User: The target is EthD, an ethyl tert-butyl ether degradation protein from Hypocreomycetidae: MTTTVTVSYESGPKFDIDYYVTKHFAIVEEKWGPLGLLSWEVLQFDEGQQYQVQAILRWKSTEAFEAASANPVTQEVIADVANFTTAKPIFIKGKSAGASSAKL

The starting binder is an antibody Fv, numbered sequentially along each chain: VH: QVQLQQPGAELVKPGASVKLSCKASGYDSEFGFSHWVKQRPGRGLEWIGRIIYAFELVKYNEKFKSKATLTVDKPSSTAYMQLSSLTSEDSAVYYCARGKGKSAAGLQYWGQGTTVTVSS VL: QAVVTQESALTTSPGETVTLTCRSSTGAVTDDHDVNWVQEKPDHLFTGLIGGTSNRIPGVPARFSGSLIGNKAALTITGAQTEDEAIYFCALEDDNYAVFGGGTKLTVL

Folding the sequences together gives this model.
């Protein structure tokens, strides 16, 4: 069963969105793709919000996510955060509770 | 040679808080999970919760959700558990345990425990 | 609320095969559970033996194996040794919580 992990960054600190979407996520795909990351999406929120950026990560299973979290390659992903922001990544895991089957 | 170091004892007063530490050595401690377990004489073992070091992502036993707060300090390879609003029911031995790699949810390595005594 | 039940005590002899069991009050133990087996020796010396129901932790003697038997998790010690005298706990993940059994005291005479 797939699982979803969000990664949020609070507003205030500088955030290099171009680096994040291109270079950081190239690293993410290289390191976590083989470990069960299925897809990602990055949201950049409007000014004045509590959070400025959020990534939505879909994993093939909770077990794959947990194993990836313990894999040494994850150190490379976390260490790269300093290259685009001083904000701390906030990880929250959940599952889909509902979605539309068609465009509304 | 993986070692988890915990202080031997803490004597605290009712209503206070205590922050227990668990320092890992002997492997890369920025990876894996840190579990916390309570043992009272004759009561067996109770799982309190765990924290994933890399993400600081916590899961709690519902029974302990308002009692315990799990944190980590990645540079020092140290996991912490704060117990709040202490009562005599919190007097116990508290263990940290670590899993890693393919046994990430596992309870592979254990500290020797910290004995917490809550007395007035 | 799950209760995890283990034999309170078992006795074996050196060289014998002994099986410890672990069951849940809420139903069968299945491969959807992540069963851990942990050994406690004197002075609160805890050592993990099995994770993921059947995965022997590195450094654990090959005589220890984990499996599912019927509706239960099992820890089998094939060719018990005197140093295997200890208390053995299972831990089951049930409804997103880990629950420990009460422990089995194994005596090796």
């Amino acid at each position: 069963m797939t699982t979803t992990v969000t990664v949020s960054y609070e507003s205030g600190p500088k955030f290099d969105i171009d680096y994040y979407v291109t270079k950081h996520f190239a690293i993410v795909e290289e390191k976590w793709g083989p470990l069960g990351l299925l897809s990602w999406e990055v949201l950049q929120f409007d000014e004045g919000q509590q959070y400025q950026v959020q990534a939505i990560l879909r994993w093939k299973s909770t077990e794959a996510f947990e194993a990836a979290s313990a894999n040494p390659v994850t150190q490379e992903v976390i260490a790269d955060v300093a290259n685009f922001t001083t904000a701390k990544p906030i990880f929250i895991k959940g599952k889909s509770a509902g979605a539309s089957s068609a465009k509304l | 040679q993986v070692q988890l170091q915990q202080p031997g004892a803490e004597l605290v007063k009712p209503g206070a808080s205590v922050k227990l530490s668990c320092k890992a050595s002997g492997y890369d401690s920025e990876f894996g999970f840190s579990h916390w377990v309570k043992q009272r004489p004759g009561r067996g073992l109770e799982w309190i919760g765990r924290i994933i070091y890399a993400f600081e992502l916590v899961k709690y036993n519902e029974k302990f959700k308002s009692k315990a707060t799990l944190t980590v300090d990645k540079p020092s390879s140290t996991a912490y558990m704060q117990l709040s609003s202490l009562t005599s029911e919190d007097s116990a031995v508290y263990y940290c345990a670590r899993g890693k790699g393919k046994s990430a949810a596992g309870l592979q390595y254990w500290g020797q425990g910290t004995t917490v005594t809550v007395s007035s | 609320q799950a209760v995890v039940t283990q034999e309170s005590a078992l006795t074996t002899s050196p060289g014998e095969t002994v099986t410890l069991t672990c069951r849940s009050s809420t139903g069968a133990v299945t491969d959807d559970h992540d069963v851990n087996w942990v050994q406690e020796k004197p002075d609160h010396l805890f050592t993990g033996l099995i994770g993921g129901t059947s995965n022997r932790i590195p450094g654990v003697p090959a005589r220890f194996s984990g499996s599912l038997i019927g509706n239960k998790a099992a820890l089998t010690i094939t060719g018990a040794q005197t140093e295997d005298e200890a208390i053995y706990f299972c831990a089951l993940e049930d409804d997103n919580y880990a629950v420990f059994g009460g422990g089995t005291k194994l005596t090796v005479l």

Where do they meet?

Model: All structures and binding outcomes here are computed, not measured. In CDR-H2, heavy-chain F55 rests against target W32, F65, S69, T74 and I78, all in helices, and the strand residue F91. Heavy-chain L57 also meets target F65, while heavy-chain R50 and E56 form salt bridges with target E66 and K88, respectively. In CDR-H1, heavy-chain E30 hydrogen-bonds to target Q75, heavy-chain F31 covers the stretch around target P72, and heavy-chain F33 touches target E66.

User: What is the verdict on heavy-chain L57V?

Model: Detrimental, as predicted. Leucine lies against target F65, and the shorter valine may fail to reach it in this pose, though the mutant cannot be placed reliably. The starting design remains the baseline.

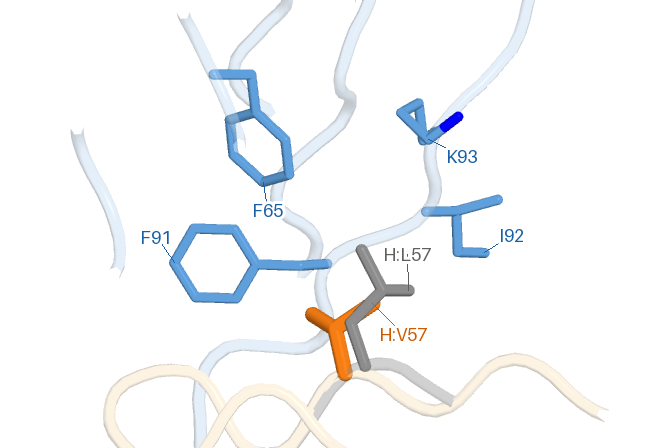
Heavy-chain L57V beside target F65, F91 and K93, with the old side chain gray, the new one orange and target residues blue. Only one of the repeated predictions is pictured each time, with dashes for its possible hydrogen bonds; the text follows the consensus of the predictions, so the two can differ.

User: Is binding lost with heavy-chain G101Q?

Model: Yes, predicted binding declines. This CDR-H3 glycine grazes target A70. Glutamine might crowd that spot, but its position is uncertain. Glycine stays.

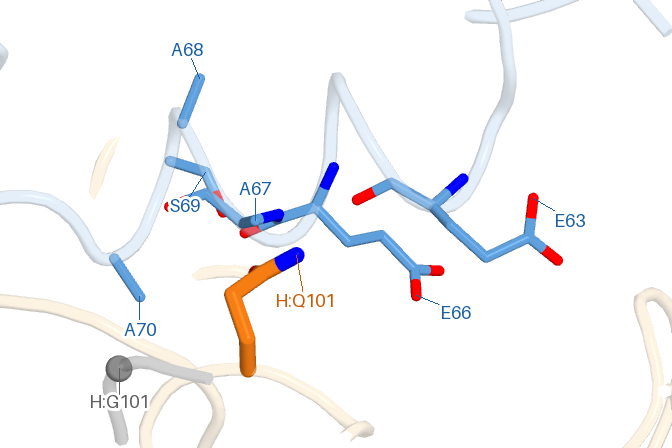
Heavy-chain G101Q laid onto the earlier pose, near target E66, A67 and A70.

User: Does combining heavy-chain F31Y and A104Y with light-chain N96D sacrifice binding strength?

Model: No, modelled strength improves. Heavy-chain Y31 keeps target A70 and P72 but gives up the phenylalanine's contacts with target N71, T74 and Q75. Where alanine only brushes the helix, the larger heavy-chain Y104 lies against target E66, A67 and A70. In CDR-L3, light-chain D96 replaces an unengaged asparagine and forms a salt bridge with target K93, despite the like charge of target E66 nearby. No swap can be credited alone, and all three enter the baseline.

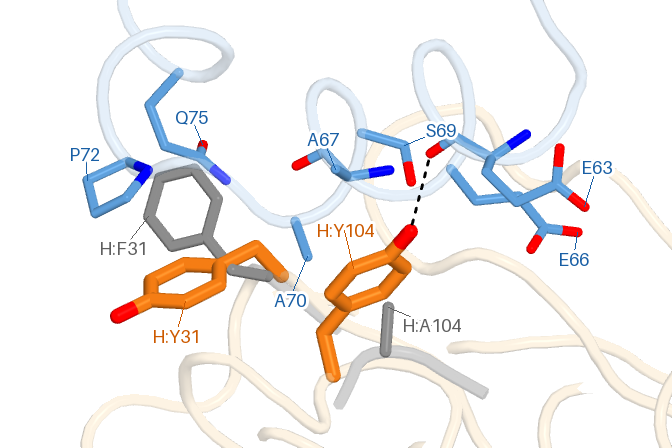
Heavy-chain F31Y and A104Y with target E66, A67, A70 and P72.

User: Tag heavy-chain L57V on this baseline: better, worse or tie.

Model: Much worse, by prediction. Leucine now touches target K93 as well as F65, while the valine mutant has no dependable pose. Reach seems to matter in this arrangement, and leucine stays.

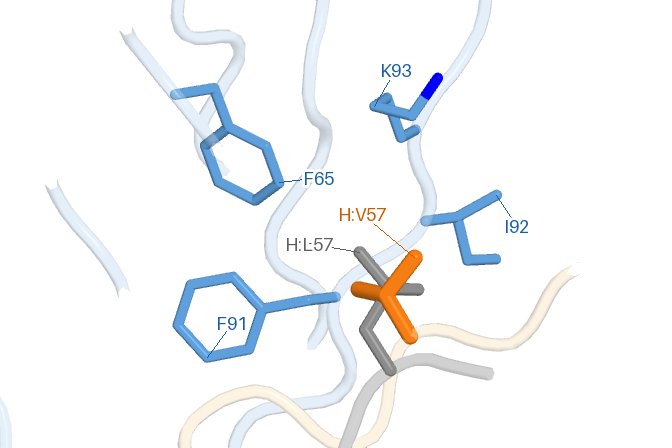
Heavy-chain L57V with target F65, F91, I92 and K93.

User: Do heavy-chain E30D and A54I make a weaker binder?

Model: No, a far stronger one is predicted. Heavy-chain E30 only skims target Q75, and the aspartate has no stable partner. In CDR-H2, isoleucine turns the alanine's glancing contacts with target S69, T74 and I78 into close packing. That added hydrophobic bulk is a plausible explanation, though this mutant does not separate the swaps. Both carry forward.

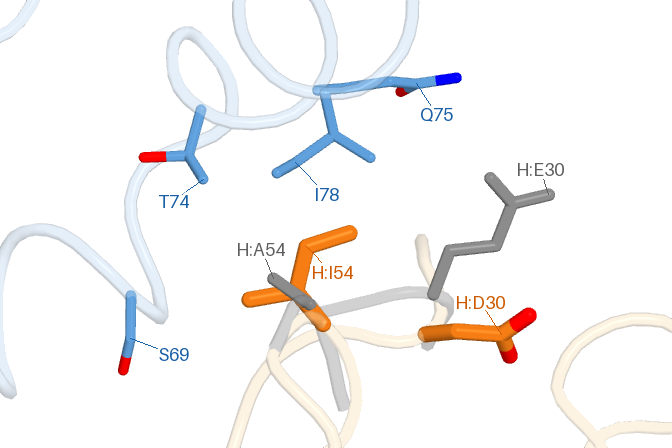
Heavy-chain A54I and E30D with target S69, T74, Q75 and I78.

User: Characterise the outcome of heavy-chain L57V with those in place.

Model: Severely impaired binding is expected. Leucine spans target F65, F91 and K93, of which valine keeps only F91. Heavy-chain Y104 also loses a hydrogen bond to the backbone of target A67, suggesting that the disturbance spreads. The baseline stands.

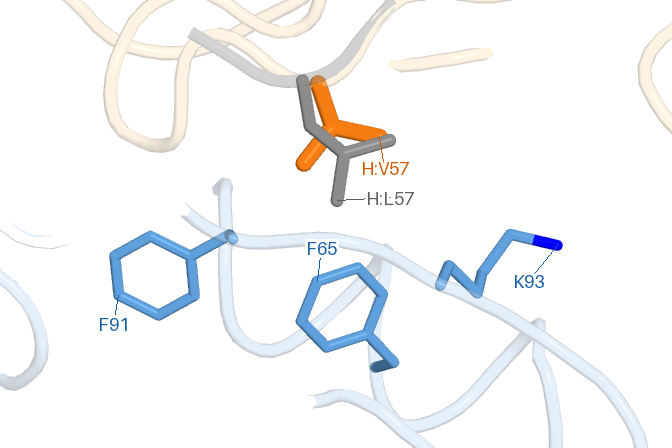
Heavy-chain L57V with target F65, F91 and K93.

User: And the verdict on heavy-chain G32Y?

Model: Beneficial, in the prediction. The CDR-H1 glycine grazes target A70 and the tyrosine has no lasting target contact, but the pose shifts. Heavy-chain D30 gains a salt bridge with target K88. Heavy-chain Y31 leaves target A70 and P72 to meet target T74 and hydrogen-bond to the backbone of target S69, while heavy-chain F33 leaves target E66. The benefit appears indirect, perhaps because replacing a flexible glycine reshapes the loop. This becomes the baseline.

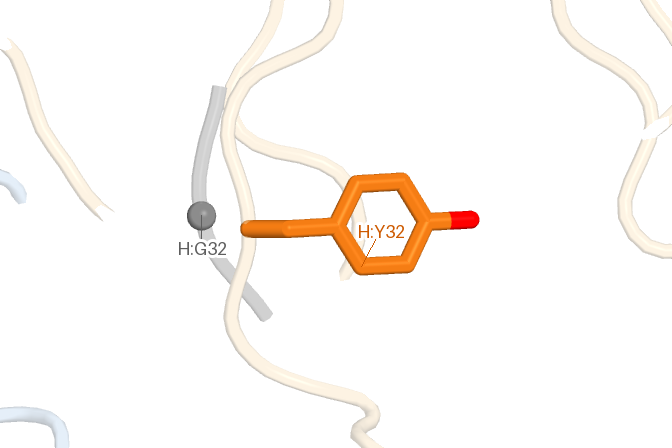
Heavy-chain G32Y with the old binder laid onto the new pose and no target residue close enough to draw.

User: Is binding lost with heavy-chain Y31F, I52V and L57F?

Model: Yes, computed binding falls sharply. Lacking the hydroxyl, heavy-chain F31 retains target T74 and Q75 but loses target I78 and the hydrogen bonds to the backbone of target S69 and N71. Heavy-chain I52 sits against target S69 and A70, whereas valine scarcely reaches the serine. Heavy-chain F57 adds target S69 and K93 to leucine's contacts with target F65 and E66, yet heavy-chain F55 loses target W32. The blame cannot be divided, and none is kept.

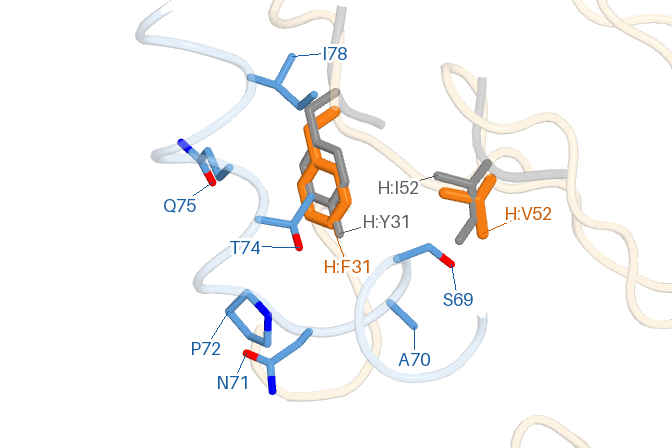
Heavy-chain Y31F and I52V with target S69, A70, N71, T74, Q75 and I78.

User: Does heavy-chain I54A sacrifice strength?

Model: Yes, a great deal of predicted strength. Isoleucine now nestles against target I78, P89 and F91, and the alanine mutant cannot be positioned with confidence. A methyl group is probably too small for that hydrophobic patch. Isoleucine stays.

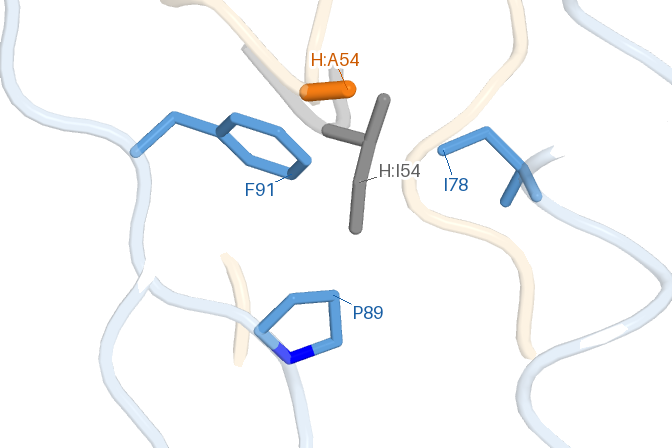
Heavy-chain I54A laid onto the earlier pose, beside target I78, P89 and F91.

User: Is heavy-chain F33P with I54A and L57V better, worse or a tie?

Model: Far worse, as modelled. Proline loses the phenylalanine's contact with target A70. Alanine only brushes target F91, giving up target I78 and P89, and valine keeps target E66 but not F65. Heavy-chain Y31 loses its hydrogen bond to target S69 and its packing against target T74 and Q75, instead touching target F91 and bonding through its own backbone to target Q75, which heavy-chain Y32 also meets. The alanine, harmful alone, probably contributes. The baseline is unchanged.

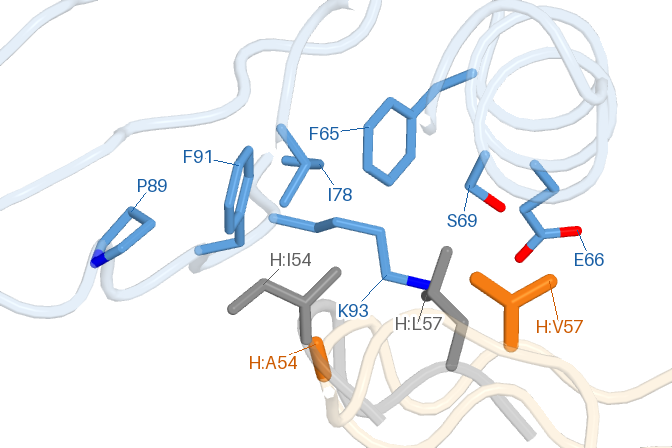
Heavy-chain L57V and I54A with target F65, E66, I78, P89 and F91.

User: Does heavy-chain D30E weaken the binder?

Model: No, predicted binding is about the same. Either acid lies against target K88 and forms the salt bridge, so charge seems to matter more than length. Aspartate stays.

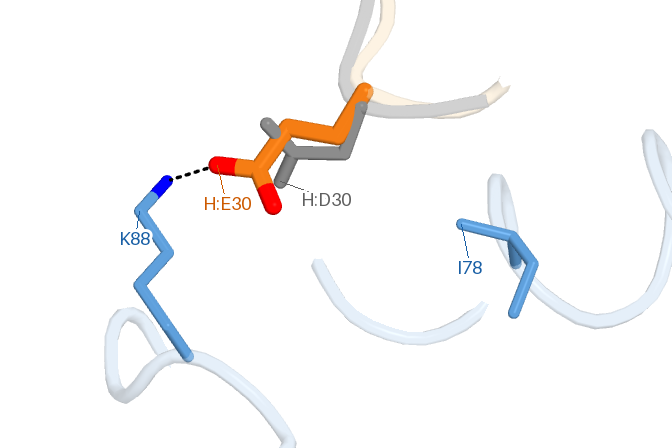
Heavy-chain D30E with target I78 and K88.

User: How would you characterise heavy-chain L57V on the current baseline?

Model: Improved binding is predicted. Leucine touches target F65 and E66, and valine only the latter, so the contacts do not explain the gain. The pose shift that comes with heavy-chain G32Y may make leucine's reach unnecessary. Valine joins the baseline.

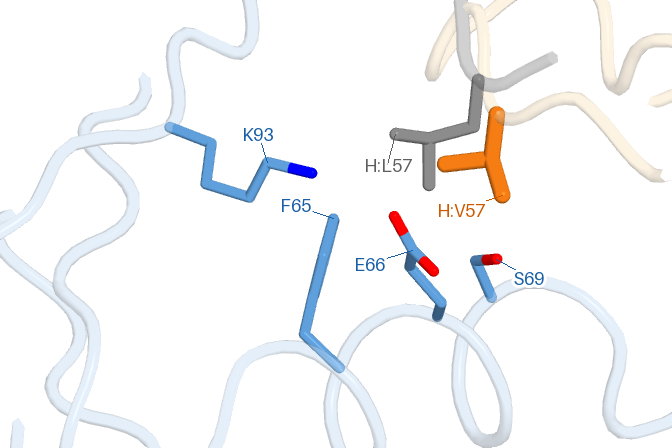
Heavy-chain L57V with target F65, E66, S69 and K93.

User: Your verdict on heavy-chain Y31H?

Model: Detrimental, by prediction. Both rings hydrogen-bond to the backbone of target S69 and lie against target T74, Q75 and I78, so no lost contact accounts for it. The smaller, more polar histidine may cover that surface less well. Tyrosine stays.

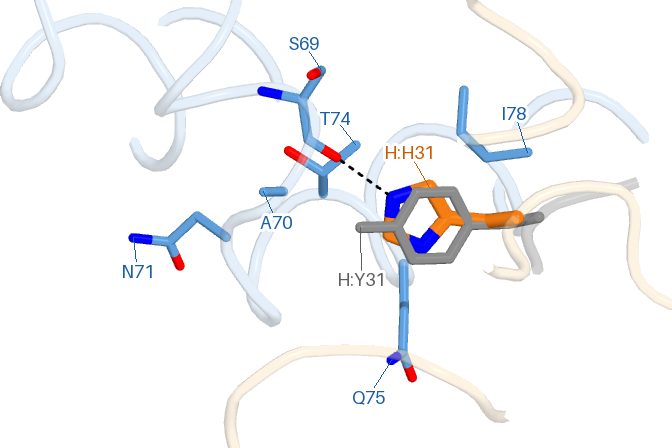
Heavy-chain Y31H with target S69, T74, Q75 and I78.

User: Is binding lost with heavy-chain Y104L?

Model: No, it is expected to be roughly preserved. Tyrosine leans on target P72 and leucine on target Q75, so one contact may offset the other. The baseline keeps tyrosine.

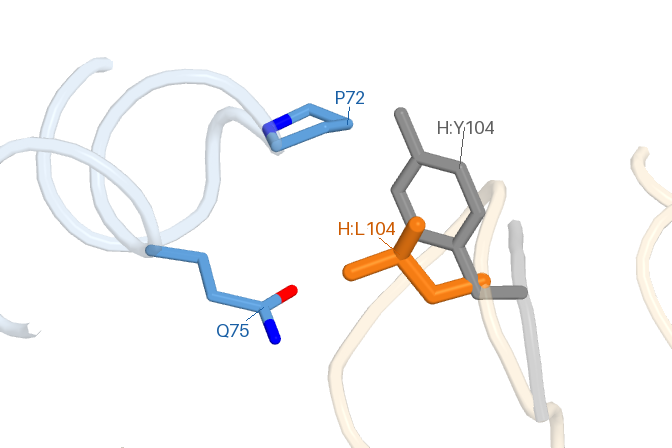
Heavy-chain Y104L with target P72 and Q75.

User: Do heavy-chain I54G and F55L sacrifice strength?

Model: Yes, modelled strength drops steeply. Isoleucine covers target I78 and F91, and phenylalanine spans those plus target W32, F65, S69 and T74. The mutant has no trustworthy pose. Shrinking both probably hollows out the hydrophobic centre of the interface, though their separate effects are unknown. Neither is kept.

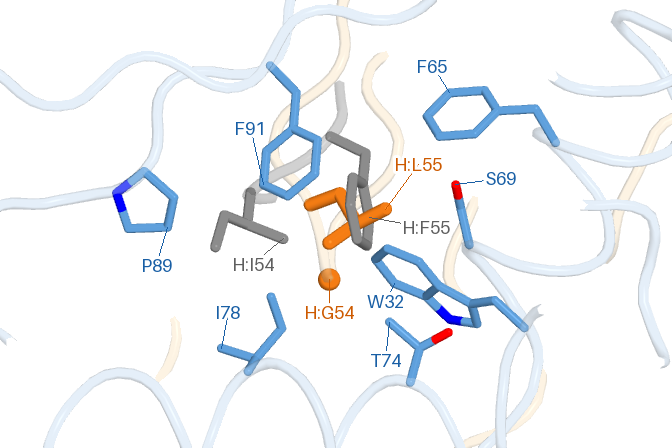
Heavy-chain F55L and I54G with target W32, F65, I78 and F91.

User: Which design is best overall?

Model: The one with heavy-chain E30D, F31Y, G32Y, A54I, L57V and A104Y, plus light-chain N96D. It is predicted to bind far better than the start, with a confidently modelled interface.

Its sequence is: VH: QVQLQQPGAELVKPGASVKLSCKASGYDSDYYFSHWVKQRPGRGLEWIGRIIYIFEVVKYNEKFKSKATLTVDKPSSTAYMQLSSLTSEDSAVYYCARGKGKSYAGLQYWGQGTTVTVSS VL: QAVVTQESALTTSPGETVTLTCRSSTGAVTDDHDVNWVQEKPDHLFTGLIGGTSNRIPGVPARFSGSLIGNKAALTITGAQTEDEAIYFCALEDDDYAVFGGGTKLTVL

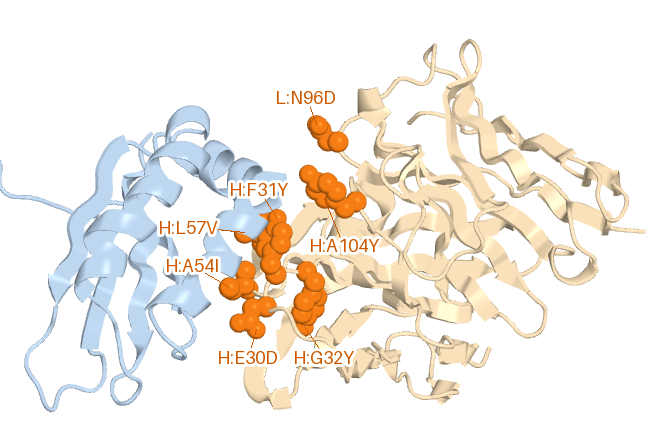
The whole final complex, target pale blue and binder pale orange, with side chains that differ from the start as orange spheres.

User: What does this target want from a binder?

Model: The predictions favor a bulky hydrophobic pair, heavy-chain I54 and F55, on the patch formed by target W32, F65, I78 and F91. Beside it, they favor heavy-chain Y31, which combines ring packing with a hydrogen bond to the backbone of target S69. Heavy-chain F33 and I52 cover target A70. Either acid serves at heavy-chain 30, opposite target K88, and heavy-chain 104 accepts tyrosine or leucine. Heavy-chain Y32 seems to help through the pose it brings.

They disfavor shrinking heavy-chain 54, histidine at heavy-chain 31 and, at least in the starting design, glutamine at heavy-chain 101. Heavy-chain 57 depends on context: leucine is preferred before the pose shifts and valine afterwards, so a rejected swap can merit another look once the interface moves.